# A nanobody against a DUF86 protein, side chain by side chain

Let's begin with an isoleucine. It sits on a helix of our target, a DUF86 domain-containing protein from the Terrabacteria group, where its oily, branched side chain comes between an arginine and a serine.

Here is the target: MKDKKYIERIIAYCNKIARYLDGVSNIEAFESNEEKVDAVLLNLEQIGETAKKLSDDIKHNTTTIEWNKIIGLRNLISHEYEGVDLTLIFNVARISIPDLLSKLVKIKI

And here is our starting binder, a 122-residue nanobody: EVQLVESGGGLVQAGGSLRLFCAASGFSVSNYHMAWLRQAPGKRREWVAMIFLSGRLYYADSVKDRFTISRDNAKNTVSLQMNSLKPEDTAIYFCAAIRLELGSIFDPKWHWGQGTQVTVSS

Backbone model:
Amino acid sequence: MKDKKYIERIIAYCNKIARYLDGVSNIEAFESNEEKVDAVLLNLEQIGETAKKLSDDIKHNTTTIEWNKIIGLRNLISHEYEGVDLTLIFNVARISIPDLLSKLVKIKI
Amino acid sequence: EVQLVESGGGLVQAGGSLRLFCAASGFSVSNYHMAWLRQAPGKRREWVAMIFLSGRLYYADSVKDRFTISRDNAKNTVSLQMNSLKPEDTAIYFCAAIRLELGSIFDPKWHWGQGTQVTVSS
Repeated sequence: MKDKKYIERIIAYCNKIARYLDGVSNIEAFESNEEKVDAVLLNLEQIGETAKKLSDDIKHNTTTIEWNKIIGLRNLISHEYEGVDLTLIFNVARISIPDLLSKLVKIKI
Repeated sequence: EVQLVESGGGLVQAGGSLRLFCAASGFSVSNYHMAWLRQAPGKRREWVAMIFLSGRLYYADSVKDRFTISRDNAKNTVSLQMNSLKPEDTAIYFCAAIRLELGSIFDPKWHWGQGTQVTVSS
């Protein structure tokens, strides 16, 4: 079953985002580091793309995870490109991604 | 009613230590991500430290290796041990409880304390 491989990829992307935010204490510190901003955006997009590939079975068995919102992460970035809200991105990366990570590591595959 | 009450602030000389406490009522600290943020006069609020439900920790670079966040589920408290204090650590320190409910990945639910003043004299 390919779901295990996809979950492991999403975990890896979450861990990368967490490392990119190490020491970043506010939006100014985040915004001023273009490389970190780009890296976080890329990994958020990859999380959404990879989540699309998950089976309906795993999504139905993991109701504590907002799969539809996670799949929509690329739309947050791609659709809103000219007006990307970096404050929203920072809050997602700071709070929501570590929360997601803690739920992902508990999934029985 | 959900409440967070900070304590342990005060005046301390540079190089000194202080321990902040955050007492929660109306909910269990074991069910929330818990954080300390601070705000110096005329400056934006910044993240100081966070302890996630998983036990994962975050520290701002400016406080790394000097500050330690911990959670005491039995006392329903979170604490911040602050060592080697600097004048730059002078701020109002706020405790926050953060939860992601279904449908809220982009809008986390926050509860804030009123803050406790820490003043570090040179």

Every structure and outcome here is computed, and none is confirmed by experiment. Numbering runs sequentially along each chain, without an antibody scheme, and CDR1, CDR2 and CDR3 are the nanobody's recognition loops. Each round makes one substitution in the parent sequence, meaning the best design so far.

## The CDR3 loop

Our first round is E101S, which swaps a charged glutamate in CDR3 for a small serine. The starting design has no reliable placement on the target, so we can't say what Glu101 touches. Checked in silico, E101S looks like a downgrade. The variant can't be placed reliably either, leaving no contacts to explain the result, and we keep the glutamate.

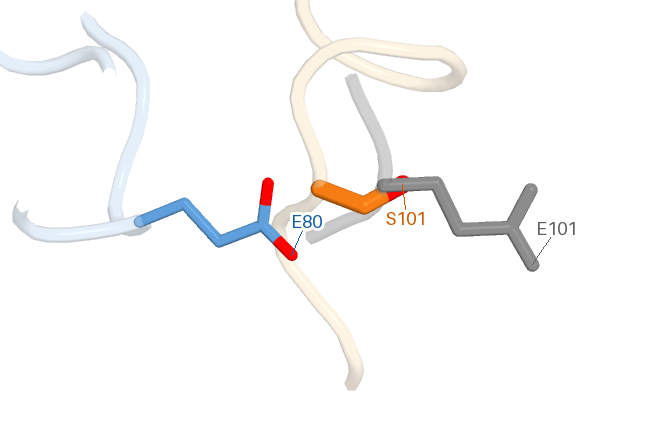
E101S near target Glu80, with the old binder laid onto the new pose, the old side chain gray, the new one orange and target residues blue. Only one of the repeated predictions is pictured each time, with dashes for its possible hydrogen bonds; the text goes by what most predictions agree on, which may be fewer bonds.

Further along the loop, P108G trades a rigid proline, whose contacts are likewise unknown, for glycine. Our model estimates that this diminishes binding. The pose remains uncertain, so it is only a guess that a floppier loop costs more to hold in place. Proline stays.

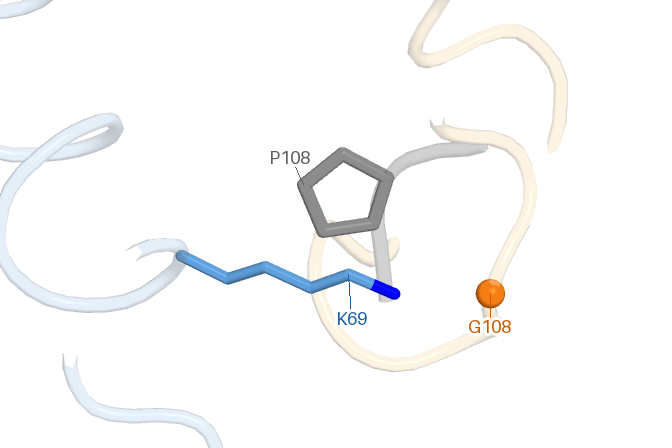
P108G near target Lys69, with the old binder laid onto the new pose.

## Aromatic and aliphatic side chains in CDR2 and CDR3

Now to CDR2, where F52Y adds a hydroxyl to Phe52, another residue whose partners we can't assign. With F52Y, this binder is predicted to grip the target far better. We also get a well-defined pose, in which Tyr52 hydrogen-bonds to the backbone of target Arg94 and rests against target Ile95 and Pro98. The hydroxyl probably gives the ring a specific anchor on that helix. This variant becomes the parent sequence.

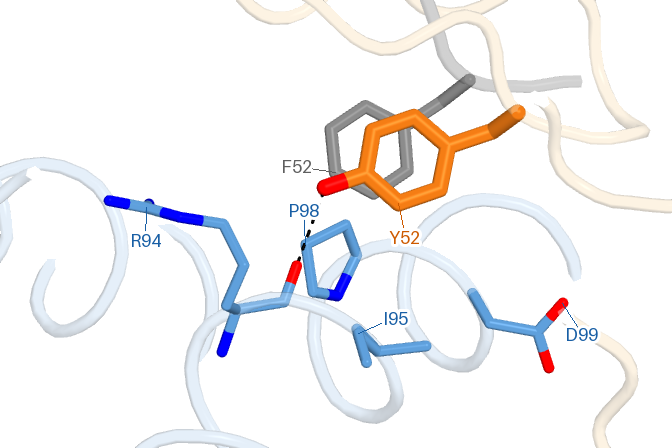
F52Y with target Arg94, Ile95, Pro98 and Asp99.

Next, F106Q puts a polar amide in CDR3, where Phe106 lies against target Leu73 and Leu88. The F106Q form is predicted to hold the target less tightly. Gln106 makes hydrogen bonds to the backbone of target Lys69 and Gly72 and touches target Leu76, but it leaves both original leucines. Those bonds apparently don't repay the loss of a ring on a hydrophobic surface, so we keep phenylalanine.

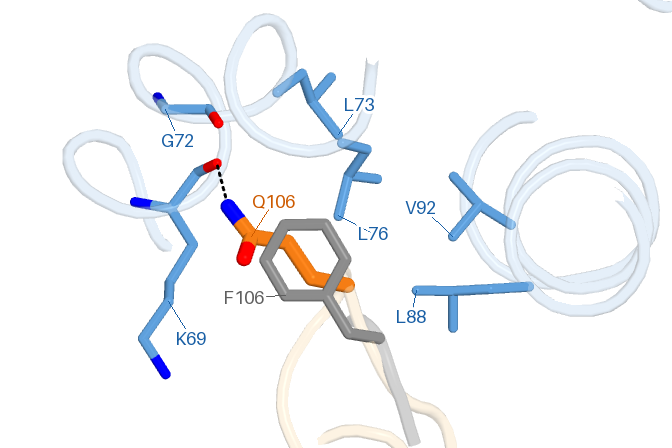
F106Q with target Lys69, Gly72, Leu73, Leu76, Leu88 and Val92.

Back in CDR2, M50L replaces a methionine that touches target Ile95. With M50L introduced, the computed affinity holds about steady. Leu50 leans on target Arg94 instead, and the binder's Leu100 and Pro108 also lose touch with Ile95. The interface seems to tolerate this reshuffling, and with no clear gain, methionine stays.

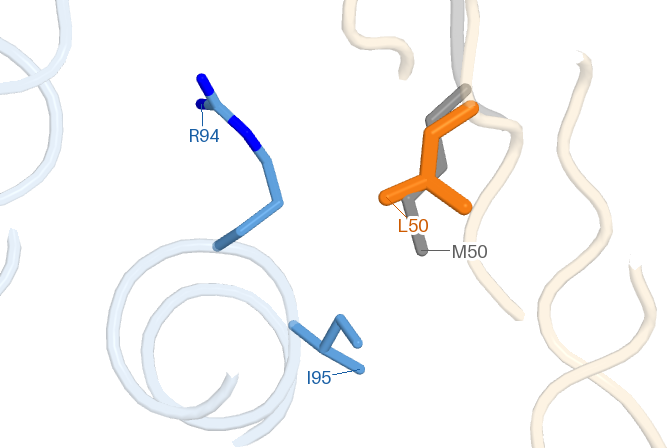
M50L with target Arg94 and Ile95.

L100S shortens a CDR3 leucine that lies across target Ile95, Ser96 and Asp99. Against the target, this variant is predicted to perform worse than the parent sequence. Ser100 hydrogen-bonds to Asp99, and binder Tyr58 gains a bond to the backbone of target Val24. Meanwhile, binder Met50 leaves Ile95, and binder Asp61 loses its bond to target Gly23. Lost packing probably outweighs the new polar contacts, and we retain leucine.

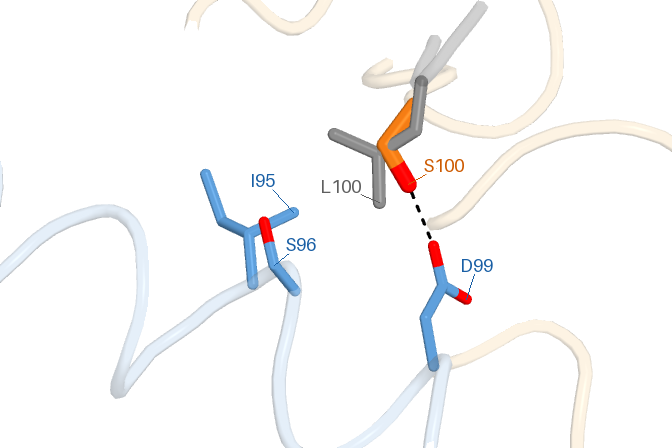
L100S with target Ile95, Ser96 and Asp99.

## The middle of CDR3

S104D introduces a negative charge where Ser104 has no consistent contact with the target. Checked in silico, it looks like an upgrade. Asp104 sits against target Lys69 and forms a salt bridge with it, the likeliest source of the gain. Other contacts shift too: binder Phe106 reaches target Val92 and binder Tyr58 bonds to target Val24, while binder Met50 and Leu100 slip off target Ile95. We carry S104D forward.

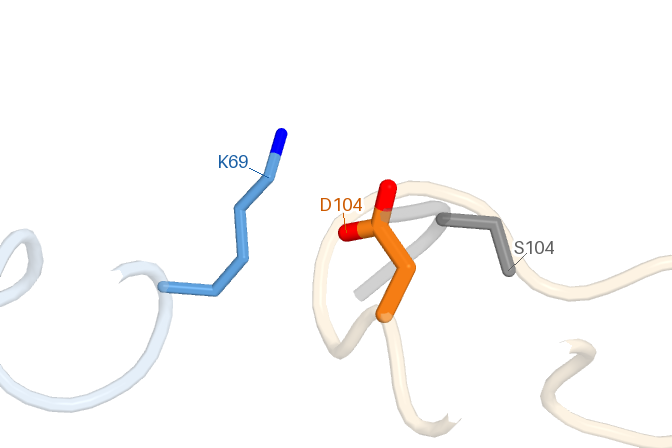
S104D with target Lys69.

Next door, G103H adds a ring to a glycine that only grazes target Thr64, Glu66 and Lys103. Our model estimates that this weakens binding. His103 does settle against Thr64 and hydrogen-bond to its backbone, so the contacts don't explain the loss. Perhaps the loop needs a backbone shape that comes easily to glycine, which stays.

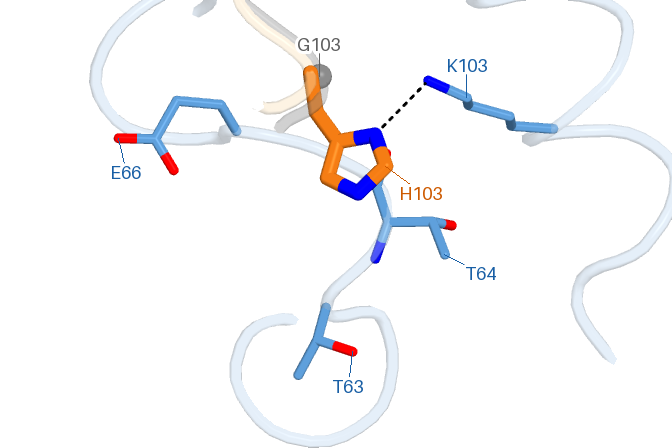
G103H with target Thr63, Thr64, Glu66 and Lys103.

## Where CDR3 meets the target's helices

P108I returns to binder Pro108, which we can now see touching target Ile95. With P108I, the binder is expected to grip the target better. Ile108 keeps that contact and extends to target Asn91, although binder Asp61 moves off target Gly23. The longer side chain plausibly helps by spanning neighboring turns of the helix. P108I joins the parent sequence.

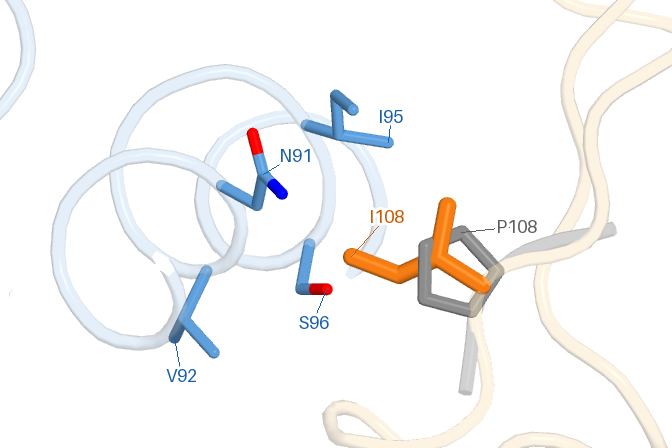
P108I with target Asn91, Val92, Ile95 and Ser96.

Now consider I105N. Binder Ile105 nestles among target Lys69, Ile70, Leu73 and Ser96, and its backbone hydrogen-bonds to that serine. The I105N form is predicted to grip far less tightly. It no longer has a dependable pose. The isoleucine appears to fill a largely nonpolar space between helices, where an amide would be costly to bury. We discard the substitution.

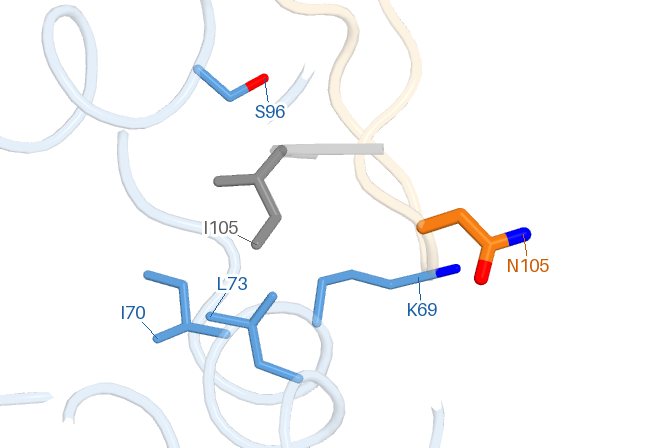
I105N laid onto the earlier design's pose, with target Lys69, Ile70, Leu73 and Ser96.

I105S tries a smaller side chain in place of the same isoleucine, amid the same target neighbors. With I105S introduced, the modelled affinity falls steeply. Again the binder can't be placed with confidence. Both polar replacements fare badly, which suggests that this position needs hydrophobic bulk, and Ile105 remains.

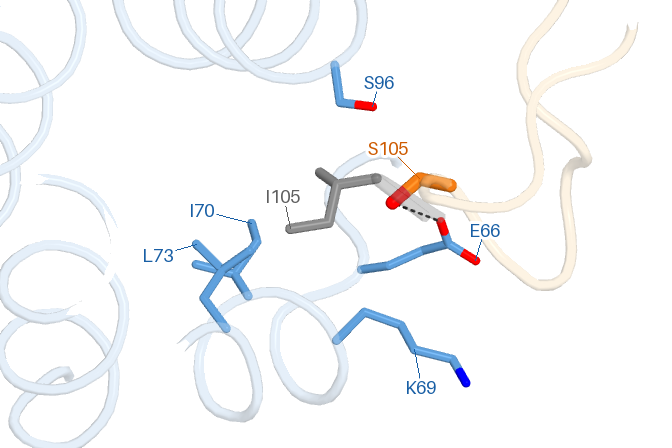
I105S with target Glu66, Lys69, Ile70, Leu73 and Ser96.

I108V removes a single carbon from binder Ile108, which contacts target Asn91 and Ile95. Against the target, the variant is predicted to do worse than the parent sequence. Val108 touches only Ile95, just as proline does. Reach therefore seems to matter here, an idea that also fits glycine's poor showing. We keep isoleucine.

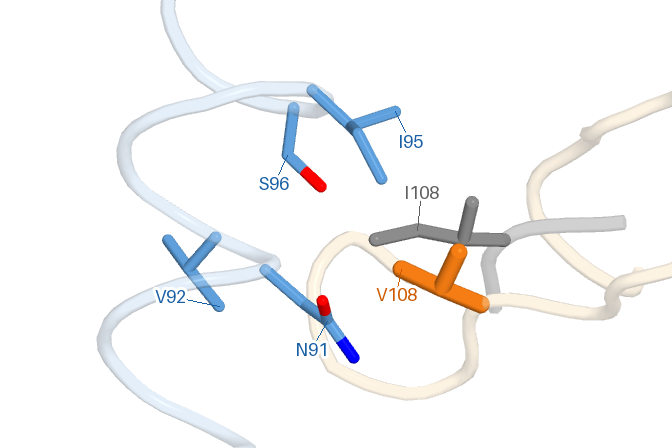
I108V with target Asn91, Val92, Ile95 and Ser96.

## Around the target's Arg94

Y52T keeps a hydroxyl in CDR2 but removes the ring. In the parent sequence, Tyr52 bonds to the backbone of target Arg94 and lies against target Pro98. Checked in silico, Y52T looks like a major downgrade. No trustworthy pose remains. Since phenylalanine and threonine both fall well short of tyrosine, the position probably needs the ring and the hydroxyl at its far end together. Tyrosine stays.

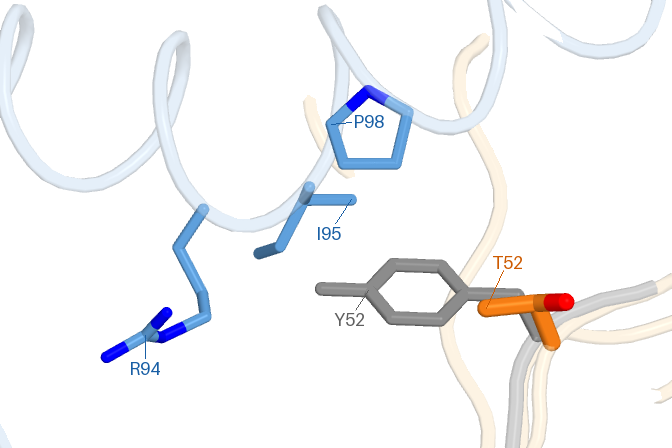
Y52T laid onto the earlier design's pose, with target Arg94, Ile95 and Pro98.

Y58H changes another CDR2 tyrosine, one that lies along target Arg94 and hydrogen-bonds both to it and to the backbone of target Val24. Our model estimates that binding is essentially unchanged. His58 preserves the Arg94 contacts, touches target Asp22 and bonds to the backbone of target Gly23, as binder Asp61 now does too. Either polar ring seems able to serve, and we continue with tyrosine.

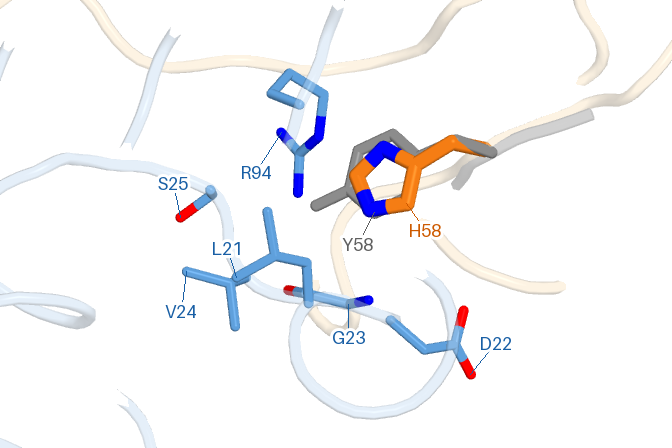
Y58H with target Leu21, Asp22, Gly23, Val24, Ser25 and Arg94.

## Near the target's Lys69, Glu66 and Ser102

D104Y puts an aromatic ring in place of the CDR3 aspartate that pairs with target Lys69. With D104Y, the binder's predicted grip is worse. Tyr104 still touches the lysine, but the salt bridge is gone, and binder Phe106 loses its own contact with Lys69. Binder Glu46 and Met50 pick up target Asn26 and Ile95, respectively, apparently too little to replace the charge pair. Aspartate stays.

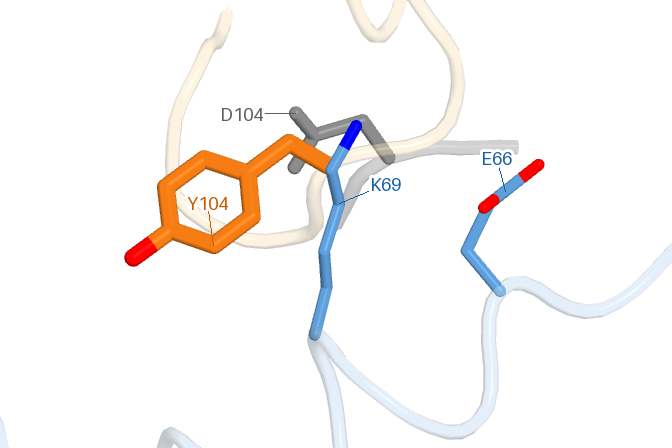
D104Y with target Glu66 and Lys69.

L102N puts an amide in place of a CDR3 leucine that just brushes target Glu66. The L102N form is predicted to grip more tightly. Asn102 is hardly in contact with Glu66 either, so its own interactions don't explain the gain. Elsewhere, binder Tyr58 and Asp61 now rest on target Gly23. A polar residue may simply suit this part of the loop better. We carry L102N forward.

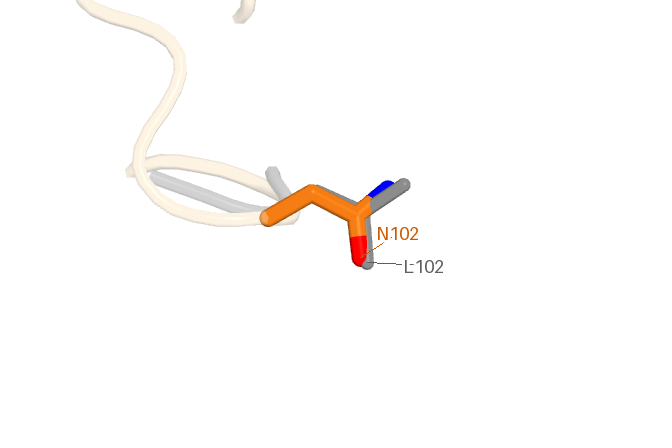
L102N, with no target residue close enough to be drawn.

S54K places a long, positively charged side chain in CDR2, where Ser54 only skims target Ser102. With S54K introduced, the computed affinity drops sharply. Lys54 presses against Ser102, a contact that doesn't account for so large a loss. Crowding or repulsion from target Lys103 could contribute, but that is conjecture. We keep serine.

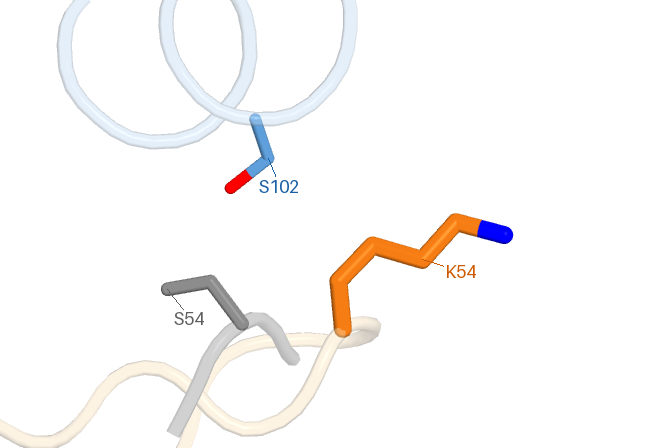
S54K with target Ser102.

## The whole interface

The best design of the series combines F52Y, L102N, S104D and P108I. It has a confidently modelled interface and is predicted to bind far better than the start.

Its sequence is: EVQLVESGGGLVQAGGSLRLFCAASGFSVSNYHMAWLRQAPGKRREWVAMIYLSGRLYYADSVKDRFTISRDNAKNTVSLQMNSLKPEDTAIYFCAAIRLENGDIFDIKWHWGQGTQVTVSS

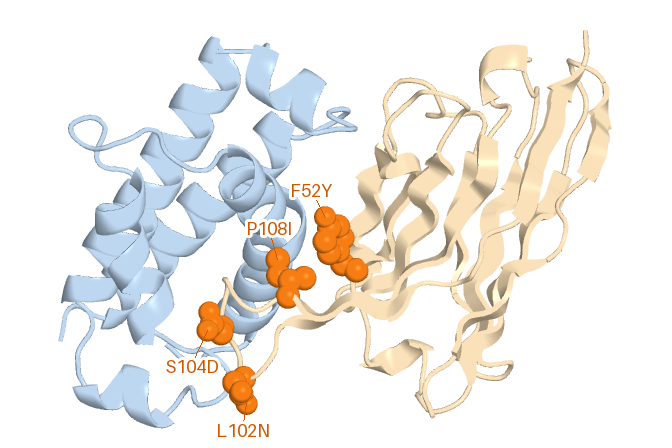
The final complex, with the target pale blue, the binder pale orange and side chains that differ from the start as orange spheres.

So what does this target want? Our opening isoleucine, target Ile95, is surrounded by binder Trp47, Ile98, Ile108 and Trp110. Binder His33 hydrogen-bonds to target Asp99, and the nanobody framework joins in, with Arg44 forming a salt bridge to target Glu28, and Glu46 and Trp47 bonding to target Ser25. Of these binder positions, only 108 is varied here, and the predictions favor a hydrophobic side chain long enough to reach target Asn91.

Elsewhere in CDR3, they favor hydrophobic bulk at Leu100, Ile105 and Phe106, a negative charge at 104 facing target Lys69, glycine at 103 and asparagine over leucine at 102. In CDR2, they favor tyrosine at 52, while accepting methionine or leucine at 50 and tyrosine or histidine at 58.

Above all, the predictions argue against a small polar residue at binder position 105, losing either the ring or the hydroxyl at 52, and lysine at 54. They also discourage trading the packing at 100 or 106 for hydrogen bonds, even when those bonds do form in the model.